The target is a TusE/DsrC/DsvC family sulfur relay protein from Actinomycetes: MPTNTLNGRSFDVDDEGFFTVRDQWSEELAHDLAALIGVELDEEHLAPLLFMRKDAGEEGNTPTLRRMQTVGGFEVRDLYRLYPGKPAKKMAWLAGLPKPVGCV

The starting design is a 65-residue minibinder: SEEENEKMIKVSERILSLQDEMAELGVKEEEIDKYDVGFAGDDEEKKKLLEKLEKIHEELVKANN

Here is the predicted structure of the unmutated complex.
């Protein structure tokens, strides 16, 4: 199991860099990870990540888009604006969740 | 690209609309969740999901008419 280190913090990941140990994540680490891909985690960017972690819990996966909308109140158009291209992949990666089901 | 984002937004909005209509027609949330490759699926998987949901929705509408 690979281990990455960023700014003195170590965390375990799969071959694509997704967390395999959920509780190694922190908001501080998320900001550092976001900087690697050119994203600034202001409140608007952070909110869906926090919801995803809360909804997934300690052993679950990225919520469905339906749950993001009906439970989280996030609109798909806003998610694509905040995280263009592959929003689910980017958000799961930044939220320290496993690679989303169906993601390539 | 903005064009590809807009296309995938439209596909996703249609999937969400179909899932809402399934719920209105009495499909349980547990069953609706099974028809979700996640919004993380690639473009082809999302298109396949949309086709599947349109067929399911069409059959449900026929059954309720």
């Amino acid at each position: 199991m690979p281990t990455n280190t960023l700014n003195g913090r170590s965390f375990d990941v799969d071959d694509e860099g997704f967390f395999t140990v959920r509780d190694q994540w922190s908001e501080e680490l998320a900001h550092d990870l976001a900087a690697l891909i050119g994203v600034e985690l202001d409140e608007e960017h952070l909110a869906p990540l926090l919801f995803m972690r809360k909804d997934a819990g300690e052993e679950g996966n990225t919520p469905t888009l339906r749950r993001m909308q009906t439970v989280g109140g996030f609109e798909v158009r806003d998610l694509y604006r905040l995280y263009p291209g592959k929003p689910a992949k980017k958000m799961a990666w930044l939220a320290g969740l496993p690679k989303p089901v169906g993601c390539v | 690209s903005e064009e590809e984002n807009e296309k995938m937004i439209k596909v996703s909005e249609r999937i969400l609309s179909l899932q809402d209509e399934m719920a209105e027609l009495g499909v349980k949330e547990e069953e609706i969740d099974k028809y979700d490759v996640g919004f993380a699926g690639d473009d082809e998987e999302k298109k396949k999901l949309l086709e599947k949901l349109e067929k399911i929705h069409e059959e449900l509408v026929k059954a309720n008419n």

The binder's first helix lays Ile9 against the target's Arg77 and Tyr80, and Leu16 against its Leu65, Arg66, Gln69 and Val76. Binder carboxylates pair with the target's arginines, Glu6 and Glu13 with Arg77, and Asp20 and Glu29 with Arg66. From a binder loop, Phe39 reaches a hydrophobic patch formed by the target's Leu65, Met68, Pro87, Ala88 and Met91. All structures and outcomes here are computed, and none is measured.

The first candidate has isoleucine in place of Ser12, tryptophan in place of Glu29 and leucine in place of Phe39. Computed binding goes down. No reliable pose emerges, so losing the salt bridge to the target's Arg66 and losing the loop's aromatic ring are only possible causes.

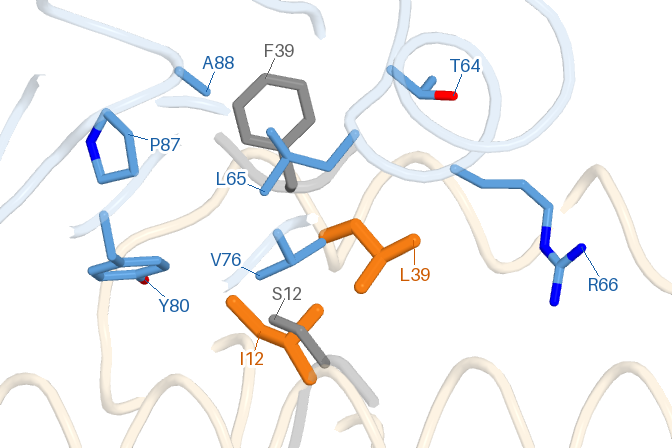
Leucine for Phe39 and isoleucine for Ser12 near the target's Leu65, Val76 and Tyr80, with old side chains gray, new ones orange and target residues blue. In every panel, a dashed line is a polar contact in that particular model; the text goes by what most predictions agree on, which may be fewer bonds.

With methionine in place of Ser12, tyrosine in place of Leu16 and serine in place of Phe39, the binder is predicted to bind far worse. Its placement is uncertain. Serine could hardly cover the patch that phenylalanine occupies, but the bulkier helix residues may also contribute.

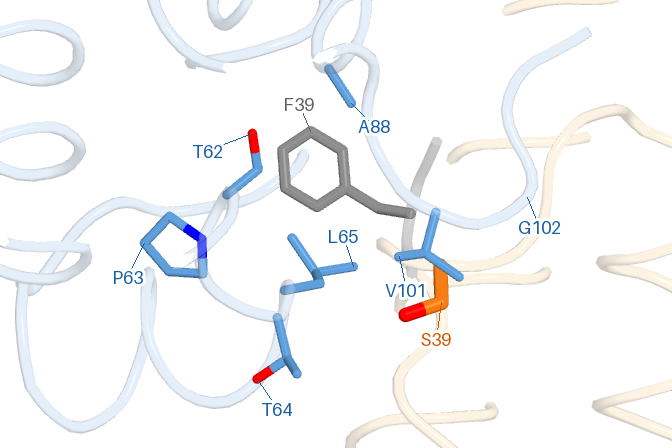
Serine for Phe39, overlaid on the earlier pose, near the target's Thr64, Leu65 and Ala88.

Glycine in place of Ile9, methionine in place of Phe39 and asparagine in place of Asp42 together reduce predicted binding. The pose shifts: Gly9 only grazes the target, Met39 leaves the hydrophobic patch for the target's Pro100 and Cys103, and Asn42 makes no lasting contact. New hydrogen bonds to the target's Tyr80 apparently fail to compensate.

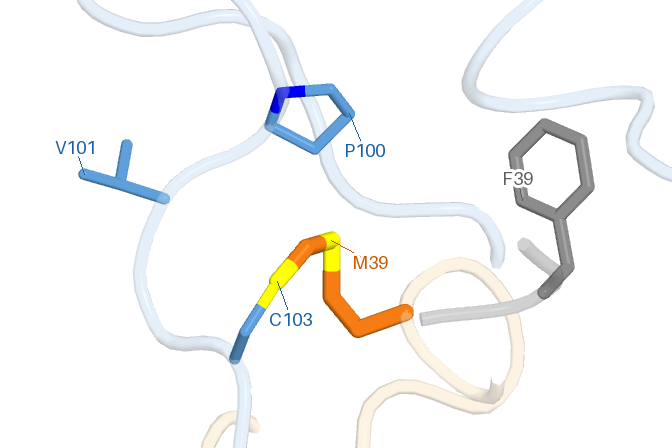
Methionine for Phe39 by the target's Pro100, Val101 and Cys103, with the old binder overlaid on the new pose.

Another candidate combines lysine in place of Ile9, phenylalanine in place of Leu16 and lysine in place of Gln19. The predicted effect is strongly negative. There is no dependable pose to inspect, but both lysines replace neighbors of target arginines, suggesting charge repulsion, and the ring may crowd the leucine's site.

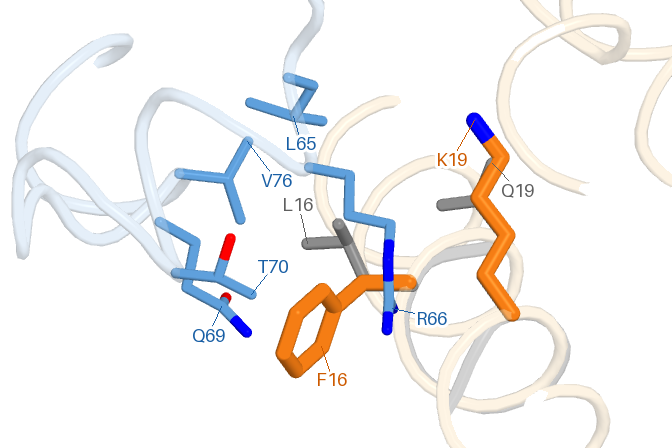
Phenylalanine for Leu16 and lysine for Gln19, overlaid on the earlier pose, near the target's Leu65, Arg66 and Gln69.

Threonine in place of Asp20 leaves predicted binding essentially unchanged. The salt bridge to the target's Arg66 gives way to a glancing contact, which suggests that this pairing is dispensable. The starting sequence remains the working design.

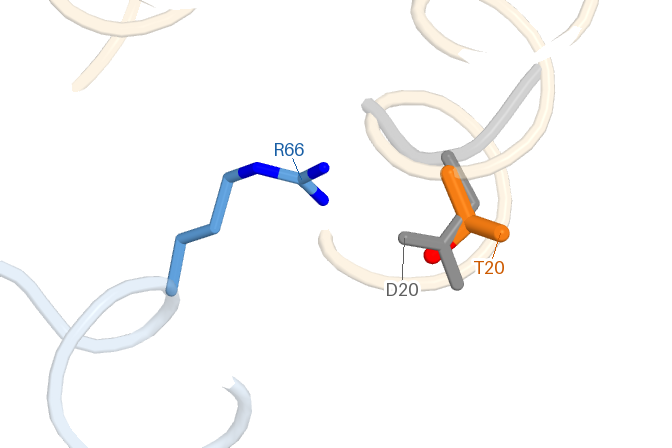
Threonine for Asp20 beside the target's Arg66.

Next come valine in place of Ile9, serine in place of Asp42 and lysine in place of Glu51. Computed binding goes up, and this becomes the working design. Valine keeps the packing against the target's Arg77 and Tyr80, Ser42 only brushes the target, and Lys51 has no stable partner there. The binder's Asn5 gains a hydrogen bond to the backbone of the target's Tyr80 and a contact with its Pro84. No single mutation can be credited.

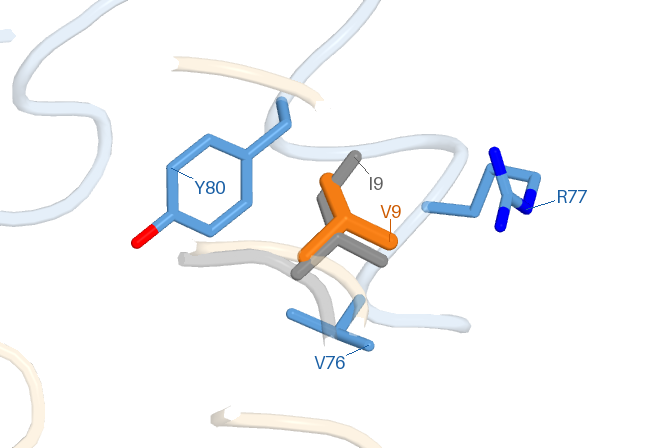
Valine for Ile9 near the target's Val76, Arg77 and Tyr80.

Alanine in place of His57 is predicted to be deleterious. Neither residue, on the binder's third helix, steadily touches the target, so the contacts do not explain the result.

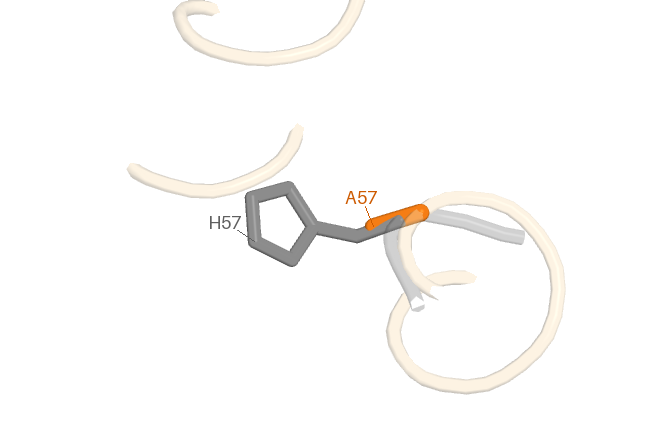
Alanine for His57, with no target residue near enough to draw.

With asparagine in place of Leu16, predicted binding is greatly reduced. Asparagine still meets the target's Leu65 and hydrogen-bonds to its Gln69, but no longer rests against Arg66 or Val76. This isolated mutation suggests that nonpolar coverage here is worth much more than a hydrogen bond, perhaps because an amide is costly to strip of water.

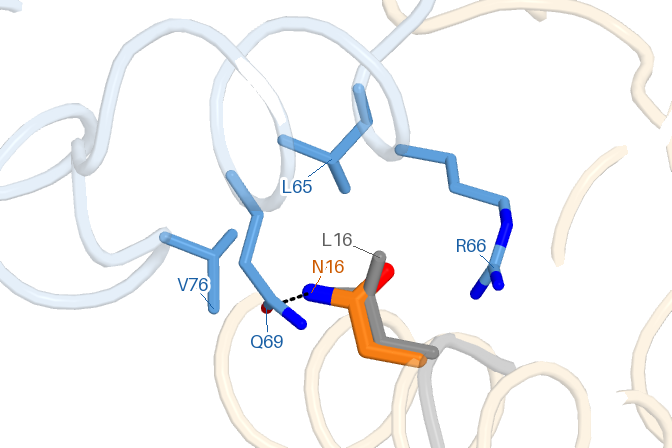
Asparagine for Leu16 among the target's Leu65, Arg66, Gln69 and Val76.

A candidate with asparagine in place of Asp20, histidine in place of Ser42 and glutamine in place of Lys46 is predicted to bind worse. Asn20 and Gln46 hydrogen-bond to the target's Arg66 and Tyr80 respectively, while His42 skims its Lys86. The binder shifts, and its Leu16 and Phe39 both lose the target's Leu65. That loss may outweigh the new contacts made there by the binder's Asp36 and Val37.

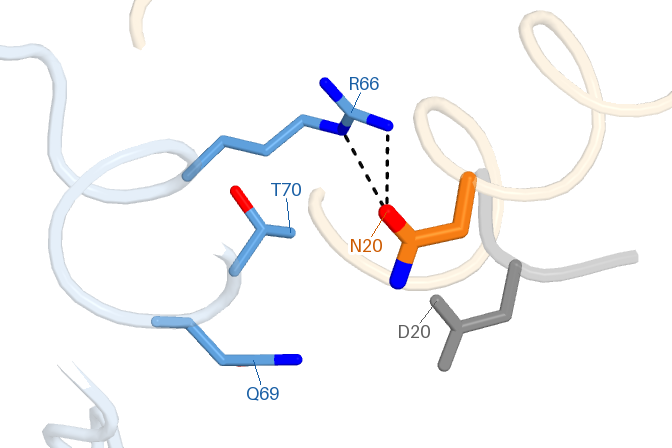
Asparagine for Asp20 near the target's Arg66, Gln69 and Thr70.

Tyrosine in place of Glu29, on the second helix, sends computed binding sharply down. The ring makes only marginal contact with the target's Arg66, where the carboxylate forms a salt bridge. Given the tolerance for threonine at position 20, Glu29 appears to be this arginine's more important partner, although tyrosine's bulk may add to the penalty.

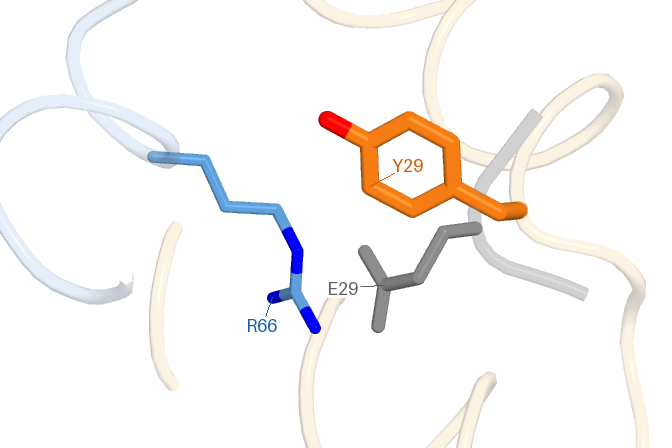
Tyrosine for Glu29 beside the target's Arg66.

Aspartate in place of Asn5 is predicted to be beneficial, and it joins the working design. This first-helix residue still lies against the target's Tyr80 and hydrogen-bonds to the Gly85 backbone, but gives up Pro84 and the Tyr80 backbone bond. The binder's Phe39 also loses the target's Met68. These contacts do not account for the gain; attraction to the target's nearby Lys86 is one possibility.

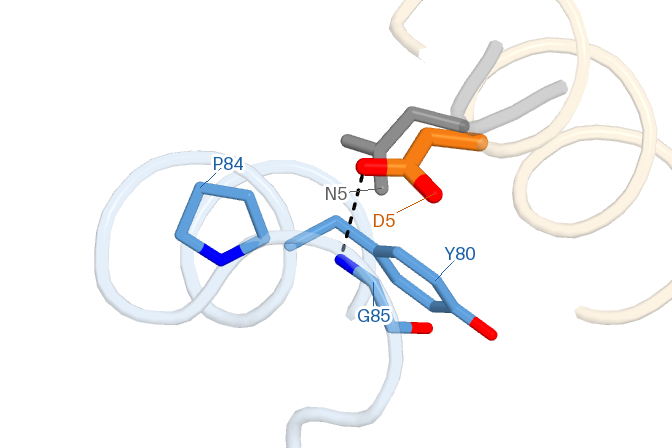
Aspartate for Asn5 near the target's Tyr80, Pro84 and Gly85.

For leucine in place of Gln19, the predicted effect is about neutral, and glutamine stays. Either side chain leans on the target's Arg66, so the amide seems unnecessary. The binder's Leu16 loses the target's Gln69 and Val76 without evident cost, a caution against reading too much into any one contact.

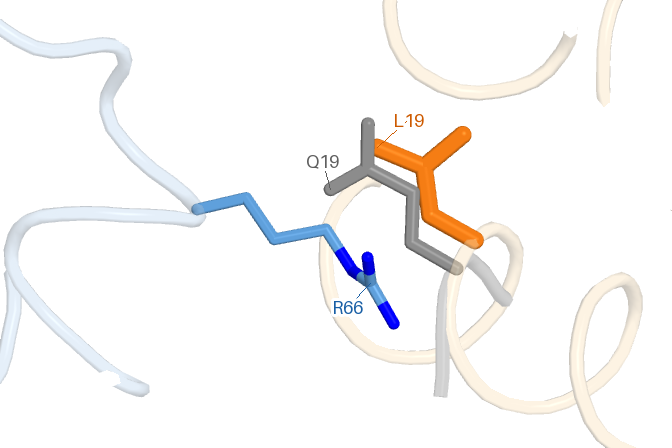
Leucine for Gln19 beside the target's Arg66.

The next candidate carries proline in place of Glu2, glutamate in place of Lys7 and isoleucine in place of Lys46. Predicted binding is improved, and all three enter the working design. None of the new residues holds a contact with the target, and the hydrogen bond that Lys46 by now makes to the target's Tyr80 disappears. However, the binder's Asp43 gains a salt bridge to the target's Lys86. Removing lysines may suit this arginine- and lysine-bearing surface, though the individual contributions are unresolved.

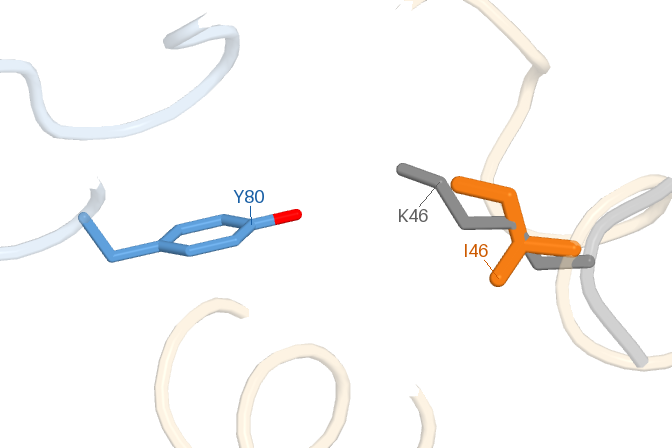
Isoleucine for Lys46 near the target's Tyr80.

With methionine in place of Ser12, phenylalanine in place of Asp36 and leucine in place of Phe39, computed binding goes down steeply. Met12 adds contacts with the target's Leu65 and Tyr80, and Phe36 with its Val101 and Gly102. Leu39 keeps the target's Leu65 and Ala88 but misses Met68 and Met91. Poorer filling of that patch is a plausible cause, though either larger residue could share the blame.

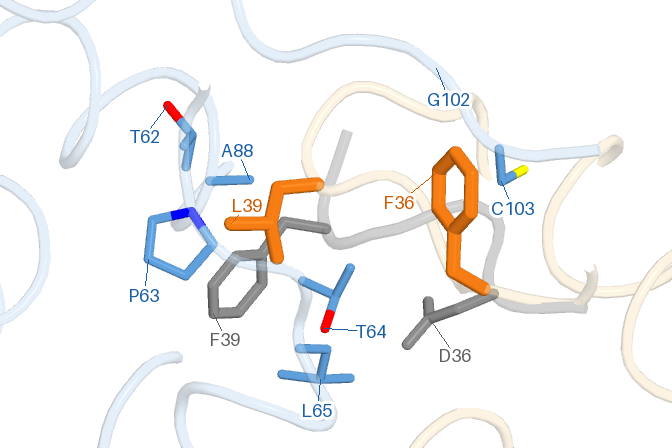
Leucine for Phe39 and phenylalanine for Asp36 near the target's Thr64, Leu65, Ala88 and Gly102.

Tryptophan in place of Val9 has a negative predicted effect. The indole reaches the target's Val76 as well as Arg77 and Tyr80, but the binder's Glu6 and Glu13 both lose their salt bridges to Arg77. The large ring seems to gain packing at the expense of charge pairing.

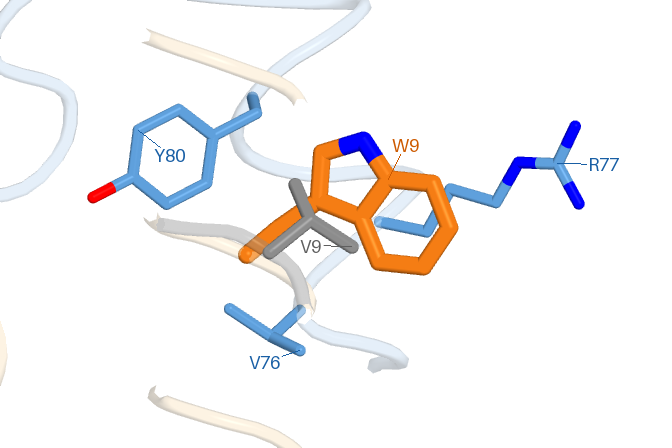
Tryptophan for Val9 near the target's Val76, Arg77 and Tyr80.

A candidate bearing tyrosine in place of Glu13, arginine in place of Gln19 and arginine in place of Ala40 is predicted to bind far worse. It cannot be placed with confidence. Removing a partner of the target's Arg77, adding positive charge beside its Arg66 and crowding its Pro100 could each contribute.

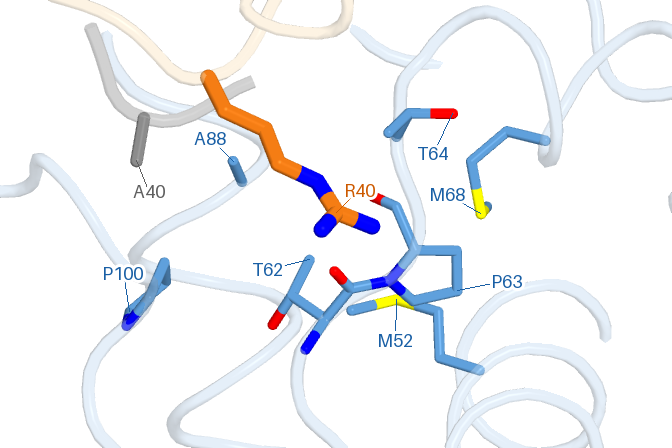
Arginine for Ala40, overlaid on the earlier pose, near the target's Pro63, Met68 and Pro100.

The best design overall carries Pro2, Asp5, Glu7, Val9, Ser42, Ile46 and Lys51. It has a confidently modelled interface and is predicted to bind far better than the start: SPEEDEEMVKVSERILSLQDEMAELGVKEEEIDKYDVGFAGSDEEIKKLLKKLEKIHEELVKANN

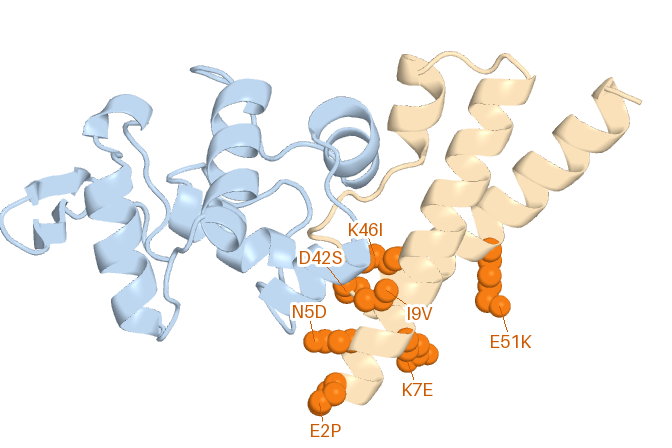
The final complex, with the target pale blue, the binder pale orange and the mutated side chains as orange spheres.

For this target, the predictions favor hydrophobic anchors flanked by acidic side chains. The clearest evidence supports the binder's Leu16 against the target's Leu65 and Val76, and its Glu29 paired with the target's Arg66. Phenylalanine at 39 appears to suit the patch around the target's Met68 and Met91, although it is only ever replaced alongside other mutations. A compact aliphatic residue at 9 covers the target's Tyr80 while letting the binder's Glu6 and Glu13 reach the target's Arg77. Aspartate is favored at 5, and another at 43 pairs with the target's Lys86. Binder positions 19 and 20 tolerate at least some uncharged replacements.

The predictions argue against a small polar residue at 16 and against large aromatic rings at 9 or 29. More tentatively, they disfavor giving up the ring at 39 or placing positive charge beside the target's arginines.